# Mutations in a nanobody designed against acylphosphatase

Target, acylphosphatase from Desulfovibrionaceae: MIRSYHCVVTGKVQGVFFRAWVSDQAAALKLGGWTRNLDEGKVEVLMQGDETNIAEMRTRLLVGPPLSQVKDLKCEWIDYDTEHKAFEIR

Starting nanobody, numbered sequentially along its chain: EVQLVESGGGVVQPGGSLRLSCAASGFTFSRYGMYWYRQAAGIERELIAAITARGLPYYVDSVKGRFTISRDNSENTMYLQMNSLRAEDTGLYYCARDGPLDVLIISGILAYRSWGQGTLVTVSS

A model of the two together, with the target as the first chain:
């Protein structure tokens, strides 16, 4: 099991290049994991890596890219069964 | 005990400038990201700017280009320079510290953040 940081982003976050932006930011922070769209216009993000860089990424998620409007961000640590060396869009 | 004290608010004409300060105590300031929020009457607090522990600034679209967030780790103080102020910038301005990673965040507000009384900014002609 790999300790991973799991976030669900709510707001105007689909159709605004959110997942591509997340992937770019996570790569720059050397974080592994993935992001995907959920039902009801939400975006899911799973992150693995250095806790300082995860905290940085959470701050970035709270603000979001241009044209987005992040309304809610719900994050927690989880035990995850897969290690991700890179960050992918799903 | 975490304490955050906002200051620097006031009454200003449209197009004017103000510099807000957030004095911090009770924690290792340099290790935490910091946020500015504002609250207009009848509206929930909204995040307007963030600065990471490393000093990287982020802004929401409505203030980008007009506001500058900064920090001075030697003085345990965060700042918000507000230029080209508009009537819609009127509100109570709060600073906040980033929370632990296991803290739930709802509506851009960290559930365990300490809040001060805020500092009032009024933009009127």
């Amino acid at each position: 099991m790999i300790r991973s940081y799991h976030c669900v982003v709510t707001g105007k976050v689909q159709g605004v290049f959110f997942r591509a932006w997340v992937s770019d930011q996570a790569a720059a922070l050397k974080l592994g994991g993935w992001t995907r769209n959920l039902d009801e216009g939400k975006v899911e993000v799973l992150m693995q890596g250095d806790e300082t860089n995860i905290a940085e990424m959470r701050t970035r998620l709270l603000v979001g890219p241009p044209l987005s409007q992040v309304k809610d961000l719900k994050c927690e640590w989880i035990d995850y069964d897969t290690e991700h060396k890179a960050f992918e869009i799903r | 005990e975490v304490q955050l004290v906002e200051s620097g608010g006031g009454v200003v004409q449209p197009g004017g400038s103000l510099r807000l300060s957030c004095a911090a105590s009770g924690f290792t300031f340099s290790r935490y990201g910091m946020y500015w929020y504002r609250q207009a009457a009848g509206i929930e607090r909204e995040l307007i700017a963030a600065i990471t522990a490393r000093g990287l600034p982020y802004y929401v679209d409505s203030v980008k280009g007009r506001f500058t967030i900064s920090r001075d780790n030697s003085e345990n103080t965060m700042y918000l320079q507000m230029n080209s102020l508009r009537a819609e910038d009127t509100g109570l301005y709060y600073c906040a510290r980033d929370g632990p990673l296991d803290v739930l965040i709802i509506s851009g507000i960290l559930a365990y953040r300490s809040w001060g009384q805020g500092t009032l900014v009024t933009v009127s002609s």

All structures and outcomes here are computed predictions, not measurements.

## A50L+Y58Q

Problem: What does A50L+Y58Q, in CDR2, do to the starting design?

Solution: By the model, the chance of binding hardly moves, so the starting design stays. Leu50 fits more closely than alanine against target Thr59, Leu62 and Val63. Gln58 still touches target Arg60 and Val63 but lacks the tyrosine's hydrogen bonds to Glu56 and Arg60. Gain and loss may cancel, or both may be small.

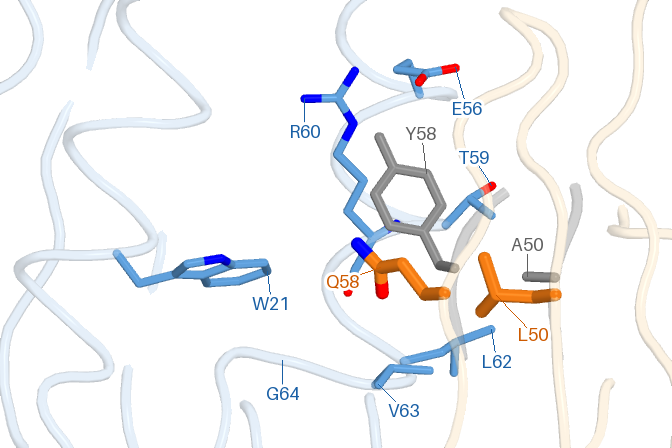
A50L+Y58Q near target Glu56, Thr59, Arg60, Leu62 and Val63, with old side chains gray, new ones orange and target residues blue. These views use one predicted model apiece and draw its polar contacts as dashes; only those that persist from model to model count as bonds in the text.

## S107L

Problem: How does S107L, in CDR3, compare?

Solution: This mutant is about as likely to bind, by the model, and is set aside. Ser107 hydrogen-bonds to target Asp72, whereas leucine only grazes Lys71 and Asp72. That bond seems dispensable.

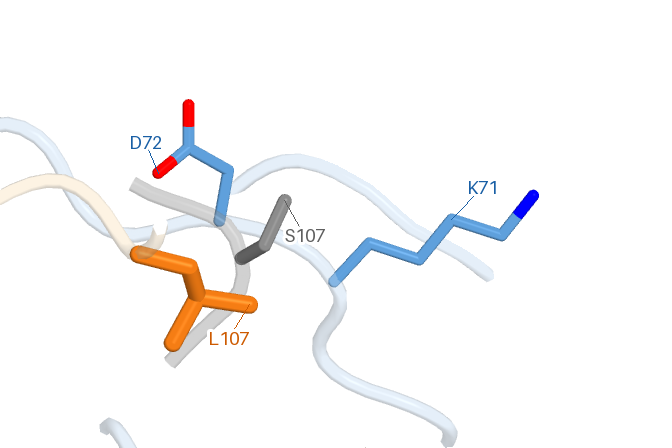
S107L beside target Lys71 and Asp72.

## L56F+D102E

Problem: What follows from L56F in CDR2 plus D102E in CDR3?

Solution: The predicted likelihood of binding stays level, and neither mutation is kept. Phe56, like the leucine before it, scarcely meets the target. The longer Glu102 reaches target Arg3 to form a salt bridge, which may only repay the cost of removing water from the charges.

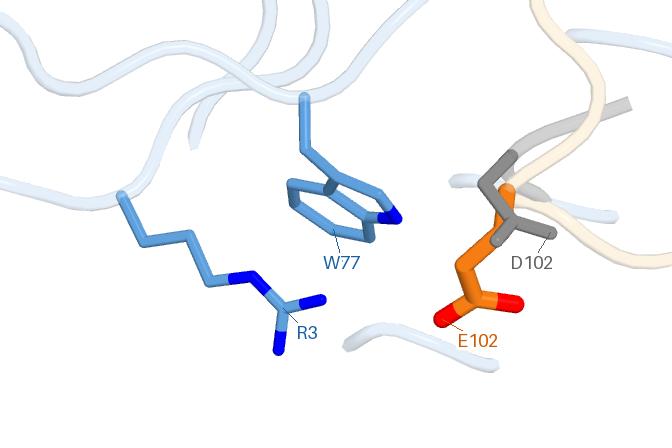
D102E with target Arg3 and Trp77.

## T52R+Y58G

Problem: How does the nanobody fare with T52R+Y58G in CDR2?

Solution: The model finds it far less likely to bind, and the pair is dropped. Thr52 had nestled against target Glu56 and Thr59, and both it and Tyr58 hydrogen-bonded to Glu56. The mutant cannot be placed reliably, so its contacts are unknown. Arginine may crowd the site while glycine leaves a gap.

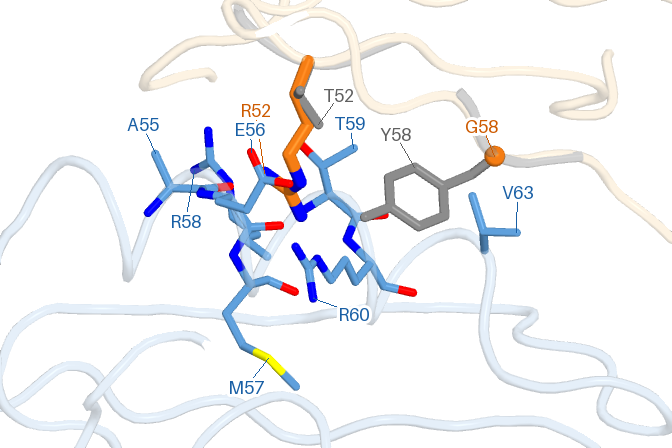
T52R+Y58G laid onto the earlier design's pose, near target Glu56, Thr59, Arg60 and Val63.

## R54L

Problem: Does removing a CDR2 charge with R54L matter?

Solution: Binding is predicted to be about as likely as before, so Arg54 stays. Leucine gives up the hydrogen bond to target Asn53 but rests against Glu56, with a backbone hydrogen bond there. Binder Tyr58 also loses target Arg60, and binder Leu47 loses target Val63, at no evident net cost.

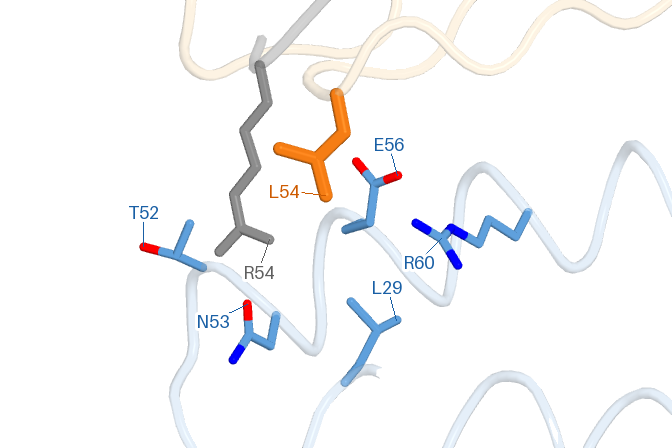
R54L near target Asn53, Glu56 and Arg60.

## T52Y+L101Y

Problem: What happens when T52Y+L101Y puts tyrosines into CDR2 and CDR3?

Solution: Binding becomes far less likely, by the model, and both mutations are discarded. Thr52 had hydrogen-bonded to target Glu56, and Leu101 had sat among target Tyr5, Ile54, Ala55, Arg58 and Trp77. No dependable structure emerges for the mutant complex. Either ring might fit poorly, and their effects cannot be separated.

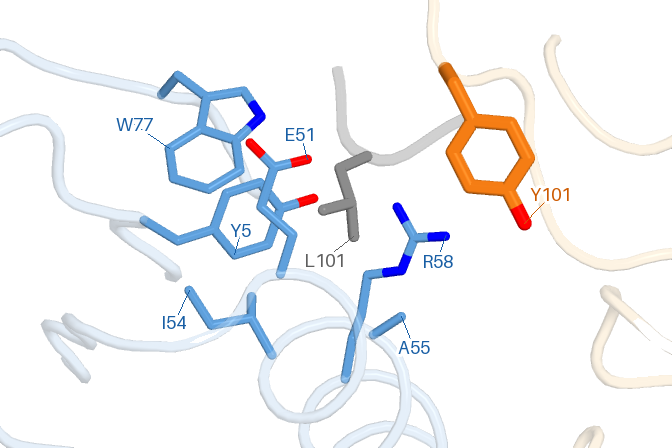
L101Y laid onto the earlier design's pose, among target Tyr5, Ile54, Ala55, Arg58 and Trp77.

## Y58L

Problem: What is the effect of Y58L alone, in CDR2?

Solution: By the model, this mutant is far more likely to bind, and it becomes the best design so far. Leu58 forgoes the hydrogen bonds to target Glu56 and Arg60 and lies against Thr59, Arg60 and Val63. Binder Leu56 now meets target Arg60, while binder Ser107 loses its bond to target Asp72.

This stretch of helix appears to prefer a compact nonpolar partner, which can cover valine and the hydrocarbon stem of arginine. That would also explain why polar glutamine, tried with A50L, brings no gain.

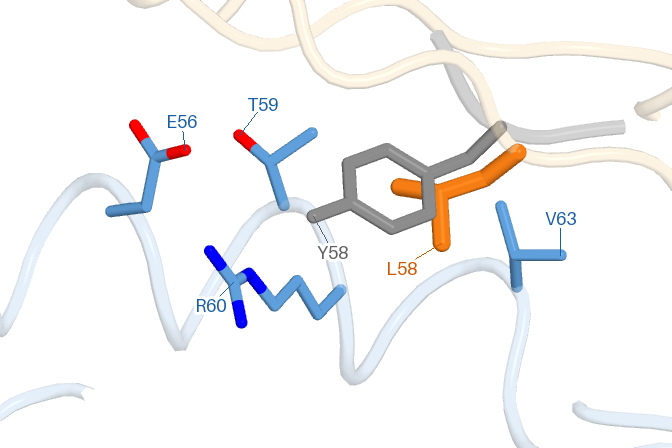
Y58L with target Glu56, Thr59, Arg60 and Val63.

## G99P+G108N

Problem: With Leu58 in place, what comes of replacing two CDR3 glycines through G99P+G108N?

Solution: The model rates the mutant more likely to bind, and both mutations carry forward. Pro99 preserves the backbone hydrogen bond to target Arg58. Position 108 stays peripheral, brushing target Val70 and Lys71 instead of Asp72. These contacts do not explain the gain, though replacing flexible glycines may steady the loop.

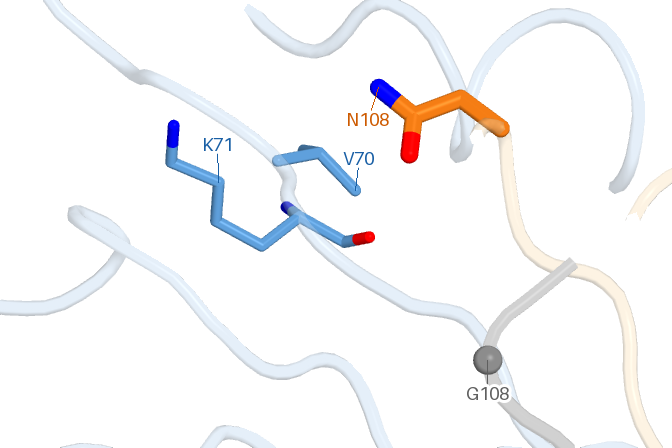
G108N near target Val70 and Lys71, with the old binder laid onto the new pose.

## T52R+R54H

Problem: Where does T52R+R54H, in CDR2, stand against the best design so far?

Solution: It is far less likely to bind, by the model, and is not kept. Arg52 trades threonine's hydrogen bond to target Glu56 for a salt bridge and loses contact with Thr59. His54 makes no lasting contact, where arginine had engaged target Asn53 and Glu56. Binder Leu56 also leaves target Arg60. Since position 54 tolerated leucine earlier, T52R is the likelier cause, although it is not isolated.

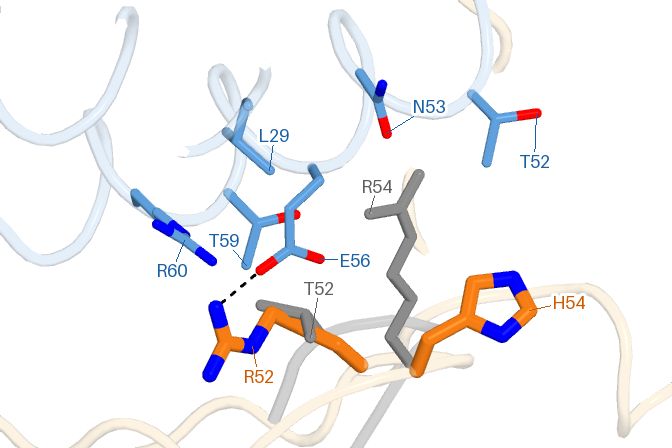
T52R+R54H near target Asn53, Glu56, Thr59 and Arg60.

## L58Y+L104W

Problem: What if L58Y+L104W restores the CDR2 tyrosine and adds a CDR3 tryptophan?

Solution: The predicted chance of binding falls steeply, so both leucines stay. Tyr58 meets only target Val63, without its former hydrogen bonds. Leu104 had leaned on target Glu76, whereas Trp104 merely skims Arg58, Leu73 and Cys75. Binder Tyr35 loses target Thr59, and binder Asp61 loses its bond to the target Leu67 backbone. This fits a preference for Leu58, though tryptophan may share the blame.

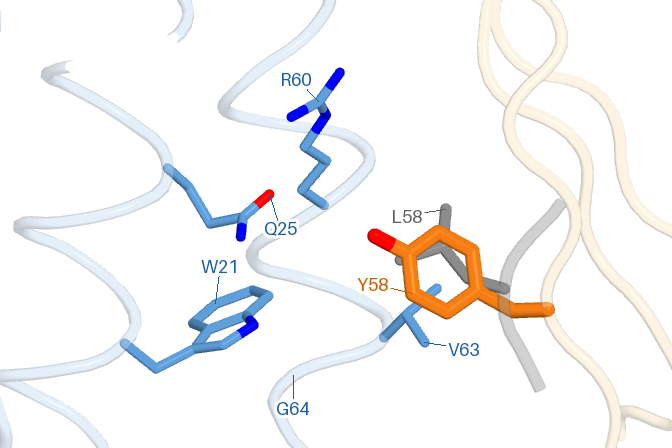
L58Y beside target Arg60, Val63 and Gly64.

## L104P+R113M

Problem: How does CDR3 respond to L104P+R113M?

Solution: Far more likely to bind by the model, this mutant becomes the best design so far. The new residues make only glancing contacts: Pro104 with target Cys75 and Glu76, and Met113 with target Leu62, where Arg113 had no steady partner.

The larger changes lie elsewhere. Binder Ile105 gains target Lys74, and binder Ile109 gains target Leu62 plus a backbone hydrogen bond to Asp72. Meanwhile binder Asp98 loses its salt bridge to target Arg58, and binder Leu101 no longer presses on target Trp77. The loop may settle better along the target's strand, but neither mutation can be credited alone.

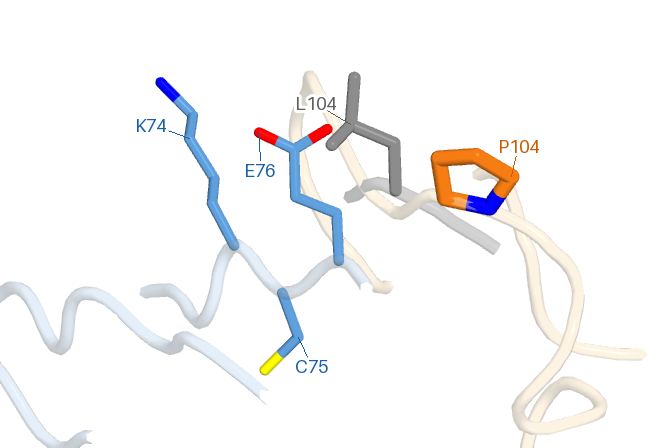
L104P beside target Lys74, Cys75 and Glu76.

## R54G+L101F

Problem: What does R54G in CDR2 plus L101F in CDR3 do?

Solution: The model sees little difference in the likelihood of binding, and neither mutation is adopted. Gly54 loses the bond to target Asn53 but makes a backbone hydrogen bond with Glu56. Leu101 had touched target Tyr5, Glu51, Ile54, Ala55 and Arg58; phenylalanine retains only Ala55 and a backbone bond to Trp77. A new backbone bond between binder Pro100 and target Arg58 may help compensate.

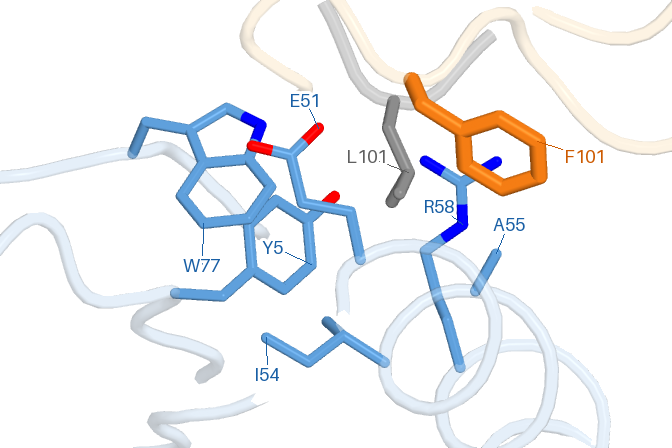
L101F among target Tyr5, Glu51, Ile54, Ala55, Arg58 and Trp77.

## A53P+L101W

Problem: And what about A53P+L101W, in the same two loops?

Solution: This mutant is less likely to bind, by the model, and is dropped. Pro53 sits more snugly than alanine against target Glu56, but Trp101 loses leucine's contacts with target Glu51 and Ile54. Binder Arg54 approaches the like charge of target Arg60, and binder Leu47, Ile105 and Asn108 lose contacts. Either the bulky ring or the rigid proline could be shifting the fit.

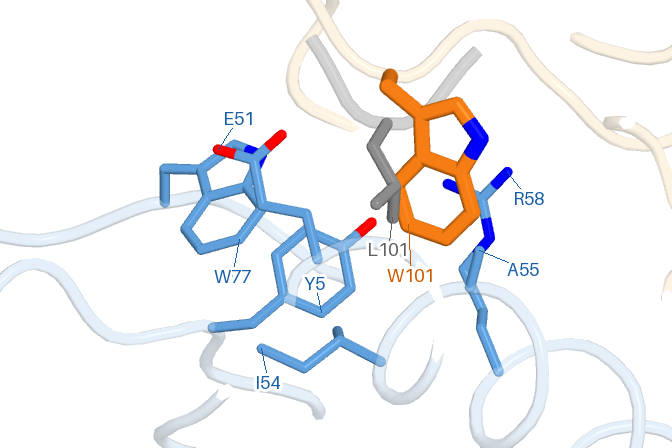
L101W among target Tyr5, Glu51, Ile54, Ala55, Arg58 and Trp77.

## R54K

Problem: Does R54K, in CDR2, alter the prediction?

Solution: The modelled chance of binding is essentially unchanged, and arginine remains. Lysine preserves the positive charge, the hydrogen bond to target Asn53 and the contact with Glu56, adding a backbone bond to the latter. Position 54 again looks permissive.

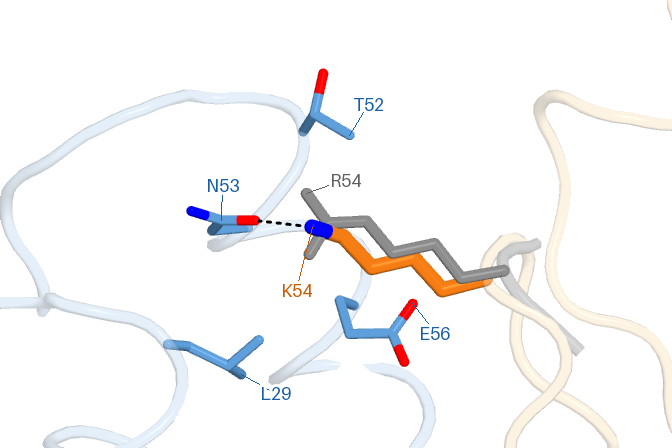
R54K near target Asn53 and Glu56.

## Y59F+I106T

Problem: What results from Y59F in CDR2 with I106T in CDR3?

Solution: By the model, binding is about equally likely, and the pair is left out. Either ring at position 59 only grazes target Val63. Ile106 brushes target Lys74, and threonine brushes Lys74 and Glu76. Both positions seem too peripheral to matter much.

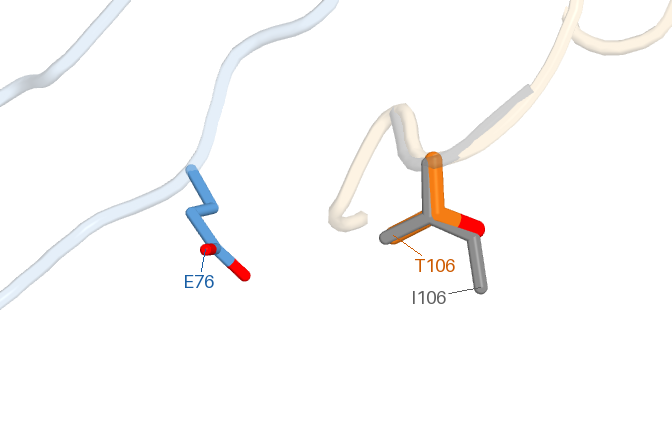
I106T beside target Glu76.

## Y59F

Problem: What does Y59F do by itself?

Solution: It leaves the predicted likelihood of binding about where it was and is not retained. The faint contact with target Val63 persists without the hydroxyl, suggesting that this group contributes little.

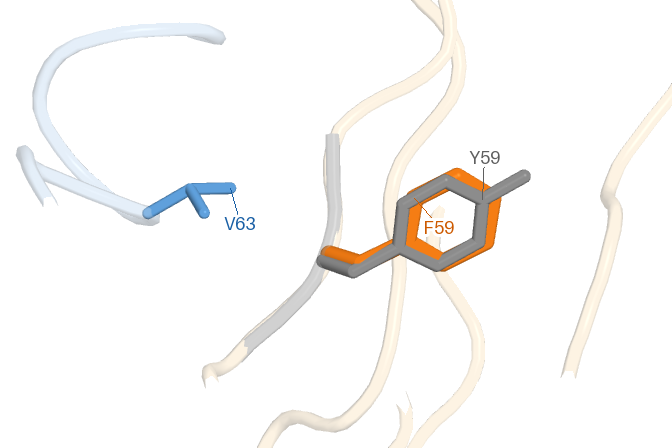
Y59F beside target Val63.

## Y58L+G99P+L104P+G108N+R113M

The best design overall carries these mutations and is, by the model, far more likely to bind than the start, with a confidently predicted interface.

Final nanobody: EVQLVESGGGVVQPGGSLRLSCAASGFTFSRYGMYWYRQAAGIERELIAAITARGLPLYVDSVKGRFTISRDNSENTMYLQMNSLRAEDTGLYYCARDPPLDVPIISNILAYMSWGQGTLVTVSS

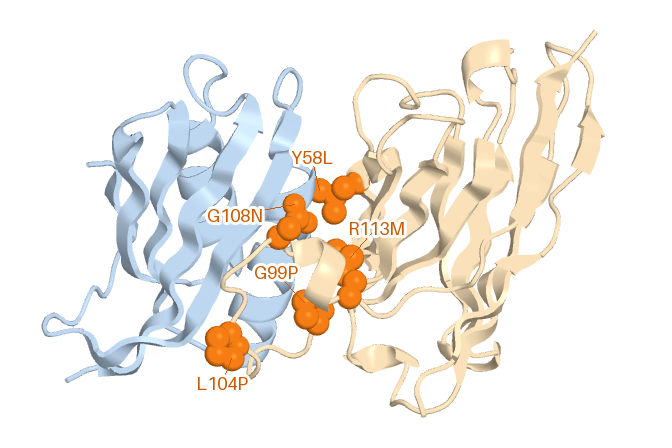
The whole final complex, with the target pale blue, the binder pale orange and side chains that differ from the start as orange spheres.

The predictions favor nonpolar cover for the target helix around Thr59, Arg60, Leu62 and Val63, supplied by binder Tyr35, Leu47, Leu56 and Leu58. Leucine at 58 is the only gain traced to a single mutation. They also favor keeping the small, hydrogen-bonding Thr52 against target Glu56.

In CDR3, aliphatic side chains carry the modelled interface: Leu101 near target Tyr5, Ile54 and Ala55, and Ile105 and Ile109 along the target strand from Asp72 to Cys75, supported by backbone hydrogen bonds. Pro99 with Asn108, and Pro104 with Met113, are favored as pairs, perhaps for shaping the loop.

The predictions argue against bulky residues at binder position 52, a return to tyrosine at 58, and possibly tyrosine or tryptophan at 101, although the evidence at 52 and 101 comes only from paired mutations. An added salt bridge or a change at a peripheral position offers little predicted benefit in itself.